Student: The binder covers a patch of strands and neighbouring loops on a probable chorismate pyruvate-lyase, where hydrophobic side chains are bordered by charged ones.

The target sequence is: MKKLRQSWVNLDHVALHAVPQIWQDWLSDAGSLTQLIANKTQSPVSVEVLSDRNQNLLNDEALLFNKPINHCRIREVYLCVNDVPVVFARSILPTSSSTGINRDVLQLGSKPLGEVLFKKGKAPILLRQITEVPGLGWGRRSLYQLRGHPILISEFFLPELLAQIKS

The starting minibinder, 66 residues long, is: DMVKVLAHAIVRDFAGNLVFEDDIEMTVRRASRDASAKRRVLIQLFLYYGVEPESFNITITLRRID

Co-folded model of the target and the binder:
């Protein structure tokens, strides 16, 4: 089947202001998403691992990296509150230099990726794009620089998230 | 708590032409199986094939296989 074109736009001030206010903080947050979920829902976040294996990344994902990616580990999870999925997350870790912190990400298991990325502060964001997909919701994907190695994380915010937020 | 399901997805344009048809095997949490599995299929159709759900007629049928 031939891949249809996706509509991702770079996140800047203009793009963010076009987003409904209820989603602006979620799309623009530069910190740990699991911490943001926990703060907003006043509940612990659990991880349901859907897939975690070596795979080829998608062509549109590859275009975001500055160099060819030969080998990568792709991890897909639901982030859950009270056993309800509220975020779908897909992370792409190039494995051509599997040492140190990259080894910790590869052996993450059911731990949130944010524990590794933000353990000692923020990981710089090189690029963030957003999309609104009618029938799915808002998505963001971010290219992080983790100790000289890029990691791409794509997240879709599920409608059940809003029902879990406490005022 | 986890169960295996087979999701059969049929994607047609609004003229009724078949665009995509395939099976997707997945493991889902028992308590939220149907809604969660269908949403995961829609996310995968978007990510892997660029299918935007409201631009097509999409039928997803789920069958437990474990």
């Amino acid at each position: 089947m031939k891949k249809l074109r996706q509509s991702w736009v770079n996140l800047d001030h203009v793009a963010l202001h076009a987003v409904p206010q209820i989603w602006q903080d979620w799309l623009s947050d530069a910190g740990s998403l699991t911490q943001l979920i926990a703060n907003k829902t006043q509940s612990p976040v659990s991880v349901e691992v859907l897939s975690d294996r070596n795979q080829n990344l998608l062509n549109d994902e590859a275009l975001l990296f500055n160099k060819p990616i030969n080998h990568c580990r792709i991890r897909e999870v639901y982030l859950c509150v009270n056993d309800v999925p509220v975020v779908f997350a897909r992370s792409i870790l190039p494995t051509s230099s599997s040492t140190g912190i990259n080894r910790d990400v590869l052996q993450l298991g059911s731990k949130p990726l944010g524990e590794v990325l933000f353990k000692k502060g923020k990981a710089p964001i090189l690029l963030r794009q957003i999309t609104e997909v009618p029938g799915l919701g808002w998505g963001r994907r971010s290219l992080y620089q983790l100790r000289g190695h890029p990691i791409l994380i794509s997240e879709f915010f599920l409608p059940e998230l809003l029902a879990q937020i406490k005022s | 708590d986890m169960v295996k399901v087979l999701a059969h997805a049929i994607v047609r344009d609004f003229a009724g032409n078949l665009v995509f048809e395939d099976d997707i095997e997945m493991t889902v949490r028992r308590a939220s199986r149907d809604a969660s599995a269908k949403r995961r299929v829609l996310i995968q159709l978007f990510l892997y094939y660029g299918v935007e759900p409201e631009s097509f007629n999409i039928t997803i049928t789920l069958r437990r296989i474990d």

How do they meet?

Tutor: Mainly through the binder's helix, helped by its second strand and the loop after the helix. All structures and outcomes here are predictions from models, and none has been checked by experiment. Every replacement is in the binder, and each mutant is compared with the incumbent, the best design so far.

Student: Take Ile43Met/Pro53Ile. Ile43, in the helix, rests on target Phe88, Leu136 and Phe156, and loop residue Pro53 on target Gly135 and Leu136. What happens?

Tutor: The mutant is far inferior by the score, with no reliable placement on the target. Flexible methionine may fit the hydrophobic patch poorly, or the loop may need proline's rigidity; the effects cannot be separated.

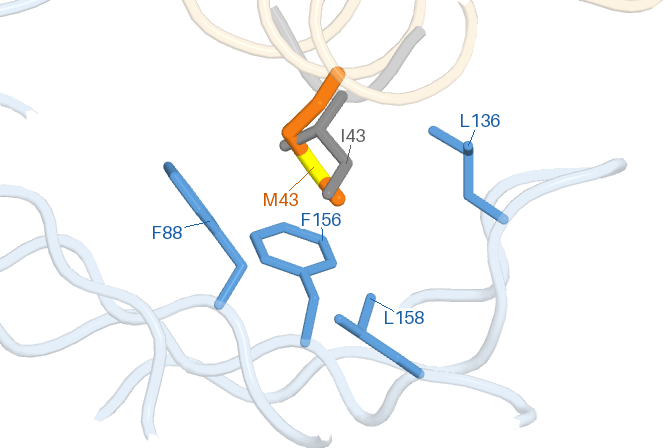
Ile43Met is shown with the old side chain gray, the new one orange, and target Phe88, Leu136, Phe156 and Leu158 blue. In every panel, a dashed line is a polar contact in that particular model; the discussion ignores those that don't recur across predictions.

Student: What about Arg39Pro/Leu42Val, both in the helix? Arg39 lies against target Leu158 and Pro159 and forms a salt bridge with Glu160, while Leu42 grazes target Gly135 and Leu136.

Tutor: This is expected to reduce affinity greatly, and the docking becomes uncertain. Proline cannot keep the salt bridge and probably distorts the helix, though valine also suits helices less than leucine does.

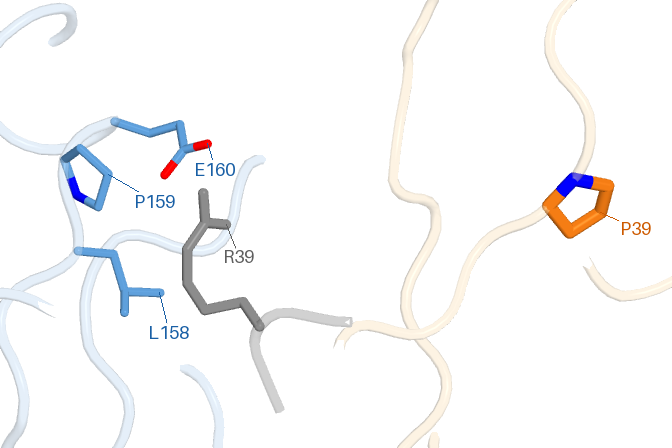
Arg39Pro is overlaid on the earlier pose beside target Leu158, Pro159 and Glu160.

Student: And Ser36Ile/Arg39Ile? That changes the same arginine, plus a helix serine whose backbone hydrogen-bonds to target Tyr78.

Tutor: The modelled interface deteriorates sharply, leaving no trustworthy arrangement. Isoleucine cannot pair with target Glu160, and its branching may crowd binder position 36. Either could be responsible.

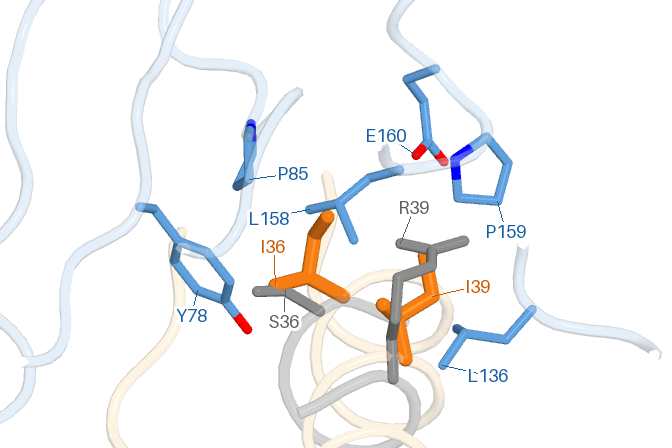
Ser36Ile/Arg39Ile appears with target Tyr78, Pro85, Leu158 and Glu160.

Student: In Phe46Pro/Val51Leu, helix residue Phe46 starts out against target Gln6, Trp8, Thr131, Val133, Leu136 and Phe156, with a backbone hydrogen bond to Gln6. Loop residue Val51 only brushes target Met1 and Leu4. How does it fare?

Tutor: By the score it is far inferior, and no dependable complex emerges. Trading a well-surrounded aromatic ring for a helix breaker is the likelier cause, although Val51Leu may contribute.

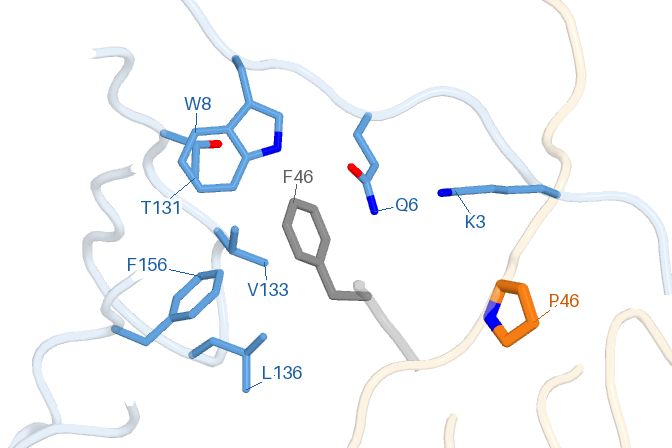
Phe46Pro is superimposed on the earlier pose among target Gln6, Trp8, Val133 and Phe156.

Student: What does Arg40Tyr do? This helix arginine leans on target Leu50.

Tutor: It is expected to enhance affinity, and the mutant becomes the incumbent. Tyr40 keeps that contact, reaches target Glu76 and Phe88, hydrogen-bonds to Glu76 and makes a backbone hydrogen bond to Tyr78. A ring tipped with a hydroxyl seems to suit this partly oily, partly acidic spot. Elsewhere, binder Thr27 pairs backbones with target Leu50, binder Gln44 hydrogen-bonds to target Glu76, and binder Arg29 moves its salt bridge from target Glu48 to Asp83.

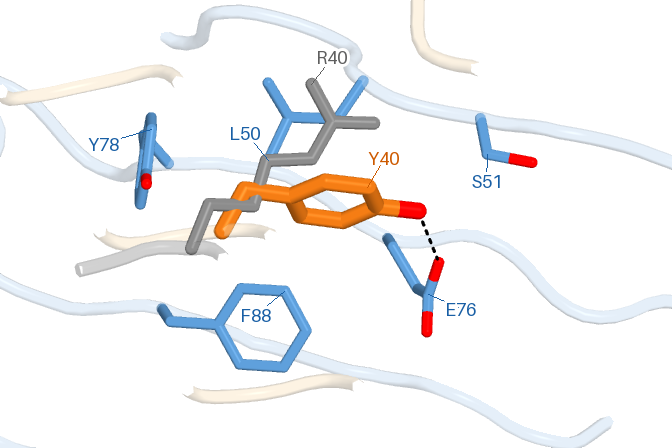
Arg40Tyr is drawn with target Leu50, Glu76, Tyr78 and Phe88.

Student: Consider Ser36Val/Leu42His. In the helix, Ser36 now both touches and hydrogen-bonds to target Tyr78, and Leu42 just reaches target Leu136.

Tutor: The modelled interface deteriorates severely, and the binder has no clear position. As with isoleucine, a branched residue may be awkward at 36, but polar histidine near a target leucine could also be costly.

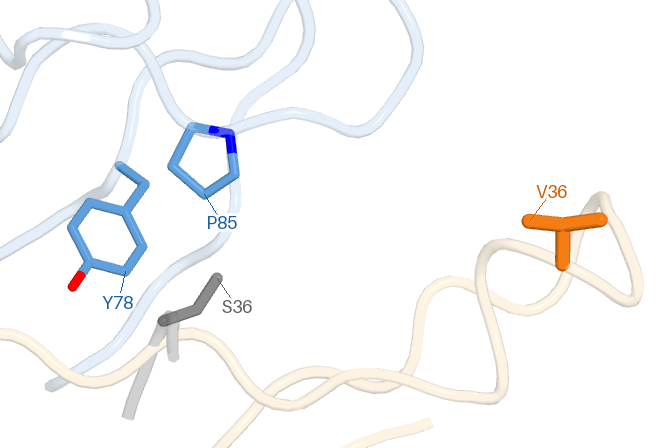
Ser36Val is laid over the earlier pose near target Tyr78 and Pro85.

Student: What of Leu42Lys/Leu47Val? It changes the same lightly engaged Leu42, along with helix residue Leu47, whose backbone hydrogen-bonds to target Lys3 and Gln6.

Tutor: Predicted affinity falls steeply, without a credible docking. Valine might unsettle the helical backbone that makes those bonds, or lysine might bring charge too near the hydrophobic patch.

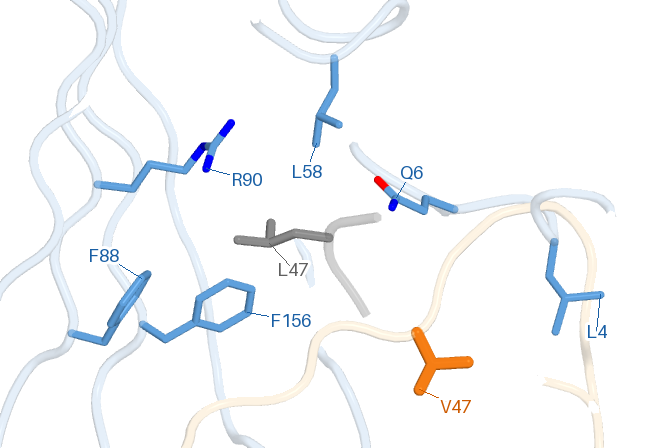
Leu47Val is placed on the earlier pose with target Gln6, Leu58, Phe88, Arg90 and Phe156.

Student: Val19Ser/Glu52Asn lies outside the helix. Val19, in the second strand, touches target Met1, and loop residue Glu52 touches target Val133. What follows?

Tutor: A mutant far inferior by the score, whose placement is unresolved. Such modest contacts hardly explain that. Perhaps losing a strand-favoring valine weakens the binder's own fold.

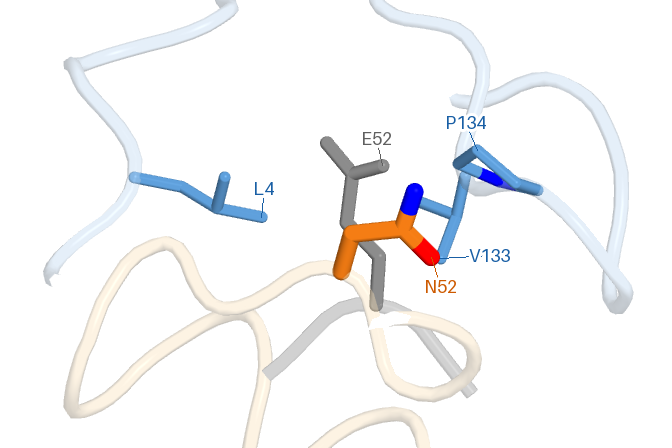
Glu52Asn is shown beside target Leu4, Val133 and Pro134.

Student: How about Ile43Tyr alone? The helix isoleucine still sits on target Phe88, Leu136 and Phe156.

Tutor: The modelled interface improves, so the incumbent now carries Tyr40 and Tyr43. The new ring keeps those partners and extends to target Leu158, plausibly covering the patch more fully. Binder Leu47 also settles against target Phe88 and Arg90 and gains a backbone hydrogen bond to Asn59, while binder Tyr48 leaves target Leu58.

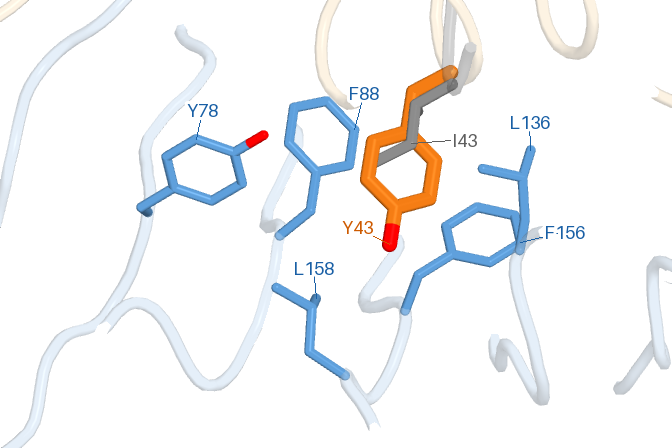
Ile43Tyr appears among target Phe88, Leu136, Phe156 and Leu158.

Student: And Tyr48Lys? This helix tyrosine hydrogen-bonds to target Gln55 and Arg90 and lies against that arginine.

Tutor: The score is essentially level, and the incumbent stays. Lys48 rests on target Leu58 instead, and binder Leu47 exchanges its recent contacts for target Lys3 and Phe156. The tyrosine's bonds appear dispensable, or are compensated.

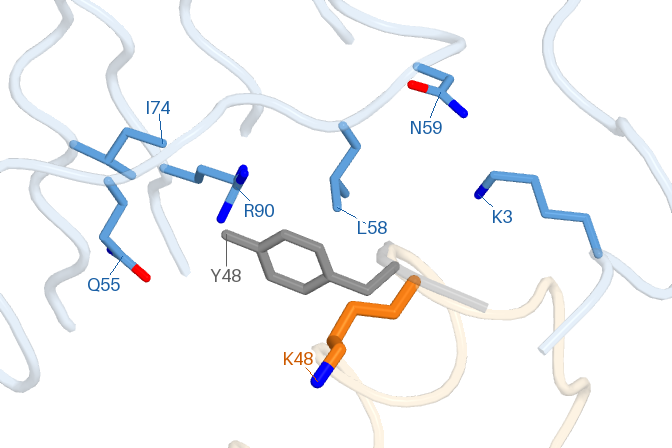
Tyr48Lys is drawn with target Lys3, Gln55, Leu58 and Arg90.

Student: Suppose the same replacement comes as Tyr48Lys/Arg64Glu. Arg64, in the binder's third strand, has no lasting contact with the target.

Tutor: That mutant is superior by the score, and both replacements enter the incumbent. Lys48 only skims target Lys3 and Leu58, and Glu64 finds no steady partner. Binder Phe20 gains target Lys2 and Leu4, and binder Leu47 again shifts to target Lys3. Since Tyr48Lys alone is neutral, Arg64Glu seems to make the difference, at least alongside it. Direct contacts do not explain why; altered charge balance is one possibility.

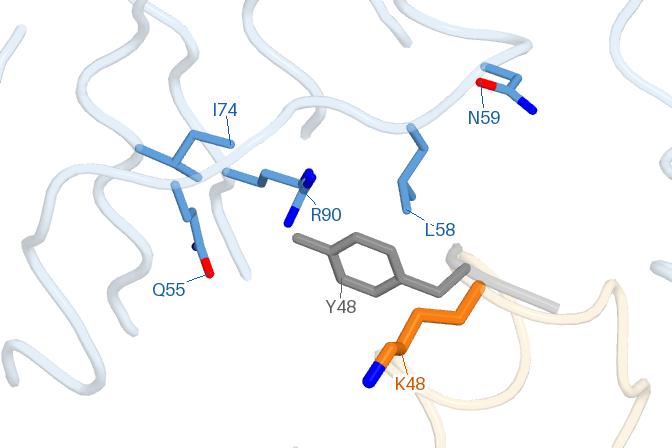
Tyr48Lys is seen near target Gln55, Leu58, Asn59 and Arg90.

Student: In Arg29Tyr/Tyr43Val, second-strand Arg29 begins with contacts to target Glu48 and Asp83, including the Asp83 salt bridge, and Tyr43 covers the hydrophobic patch. What is the result?

Tutor: Expected affinity hardly moves, so neither is kept. Tyr29 stays on target Glu48 and hydrogen-bonds to the backbone of Val47, but loses Asp83. Val43 holds the patch except for target Leu158. The replacements may offset each other, or both may simply be tolerated.

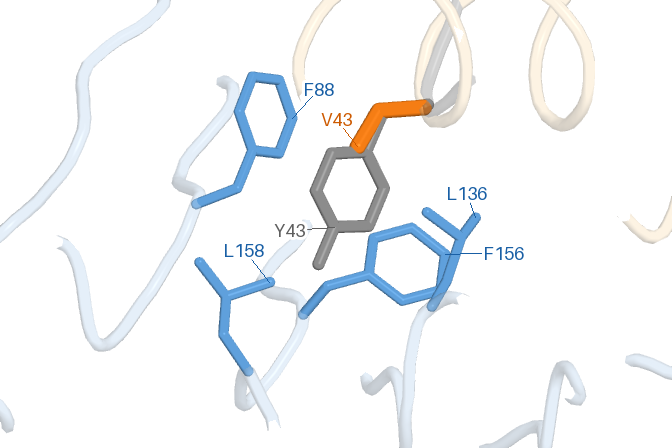
Tyr43Val is shown against target Phe88, Leu136, Phe156 and Leu158.

Student: What about Gln44Tyr/Leu47Pro in the helix? Gln44 hydrogen-bonds to target Glu76, while Leu47 touches target Phe156 and bonds through its backbone to Lys3 and Gln6.

Tutor: It is expected to reduce affinity markedly, and no convincing pose remains. Proline probably disrupts the helix, though a bulky ring replacing the glutamine may also matter.

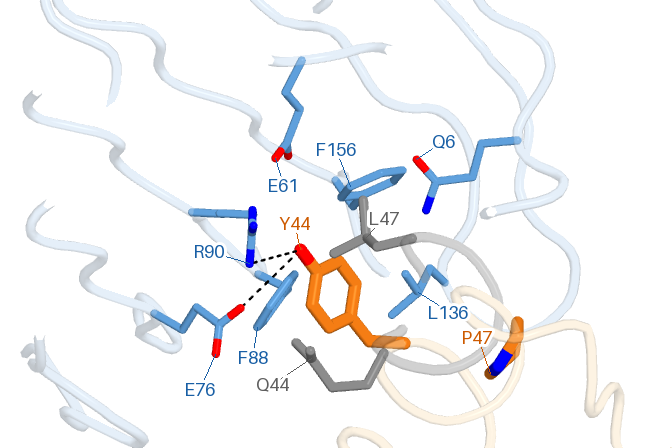
Gln44Tyr/Leu47Pro appears with target Gln6, Glu76, Phe88, Arg90 and Phe156.

Student: And Leu47Tyr by itself, starting from those same leucine contacts?

Tutor: It roughly ties with the incumbent and is not adopted. Tyr47 meets target Phe88, Arg90, Ser154 and Phe156, with a backbone hydrogen bond to Asn59, and binder Tyr43 bonds to the backbone of target Leu136. However, binder Phe20 and Leu42 lose their packing, so gains and losses may cancel.

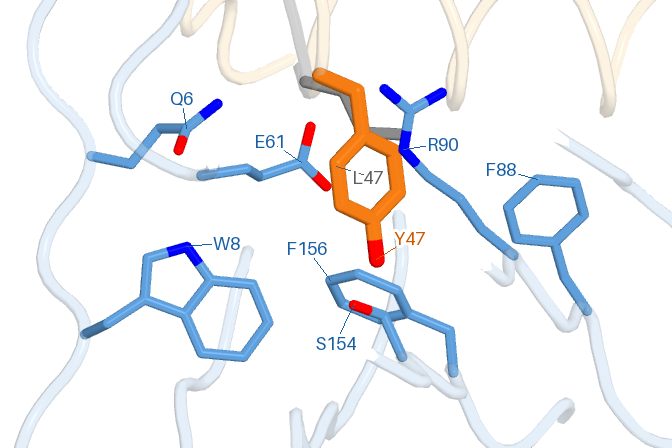
Leu47Tyr is drawn among target Phe88, Arg90, Ser154 and Phe156.

Student: Tyr49Met changes a helix residue whose backbone pairs with that of target Leu4. Does it matter?

Tutor: The modelled interface is about as good as before, and Tyr49 stays. Met49 keeps the bond and touches target Met1, while binder Phe20 loses its packing, as does binder Phe46 against target Gln6. A bond between backbones can presumably accommodate either side chain.

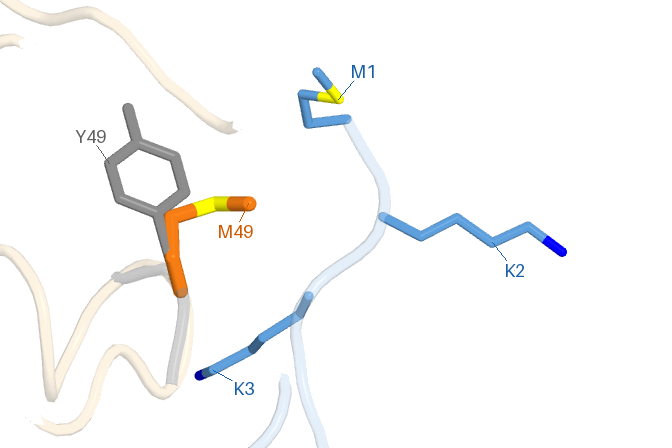
Tyr49Met is shown beside target Met1, Lys2 and Lys3.

Student: How does Lys48Gln compare, given that this helix lysine scarcely reaches target Lys3 and Leu58?

Tutor: Predicted affinity is much the same, so Lys48 remains. Gln48 lies against target Leu58, while binder Phe20 loses its contacts and binder Phe46 its hydrogen bond to target Gln6. Position 48 looks permissive.

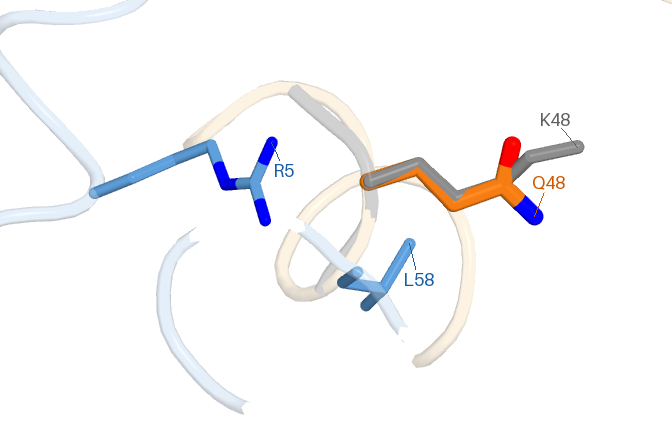
Lys48Gln appears near target Arg5 and Leu58.

Student: Which design stands highest overall?

Tutor: The one carrying Arg40Tyr/Ile43Tyr/Tyr48Lys/Arg64Glu. It is far superior to the start by the score, and its interface is predicted with confidence.

Its sequence is: DMVKVLAHAIVRDFAGNLVFEDDIEMTVRRASRDASAKRYVLYQLFLKYGVEPESFNITITLREID

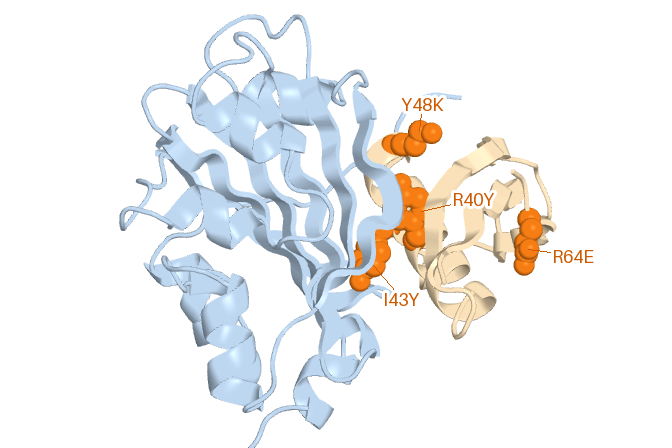
The whole complex shows the target pale blue and the binder pale orange, with side chains that differ from the start as orange spheres.

Student: So what does this target want from a binder?

Tutor: The predictions favor an intact helix laying hydrophobic side chains across target Phe88, Leu136 and Phe156. The clearest support is for tyrosine at binder position 40, where it also bonds to target Glu76, and at 43, where it reaches target Leu158, although valine passes there alongside Tyr29. Paired replacements suggest, less firmly, keeping the binder's aromatic Phe46, small Ser36, and Arg39 opposite target Glu160. Binder Glu64 is favored alongside Lys48 despite having no steady target contact.

Binder position 47 accepts leucine or tyrosine, 48 tyrosine, lysine or glutamine, and 49 tyrosine or methionine. The predictions argue against proline in the helix and, tentatively, against branching at 36, polar residues at 42, or assuming that the binder's peripheral Val19, Glu52 and Pro53 are free to change.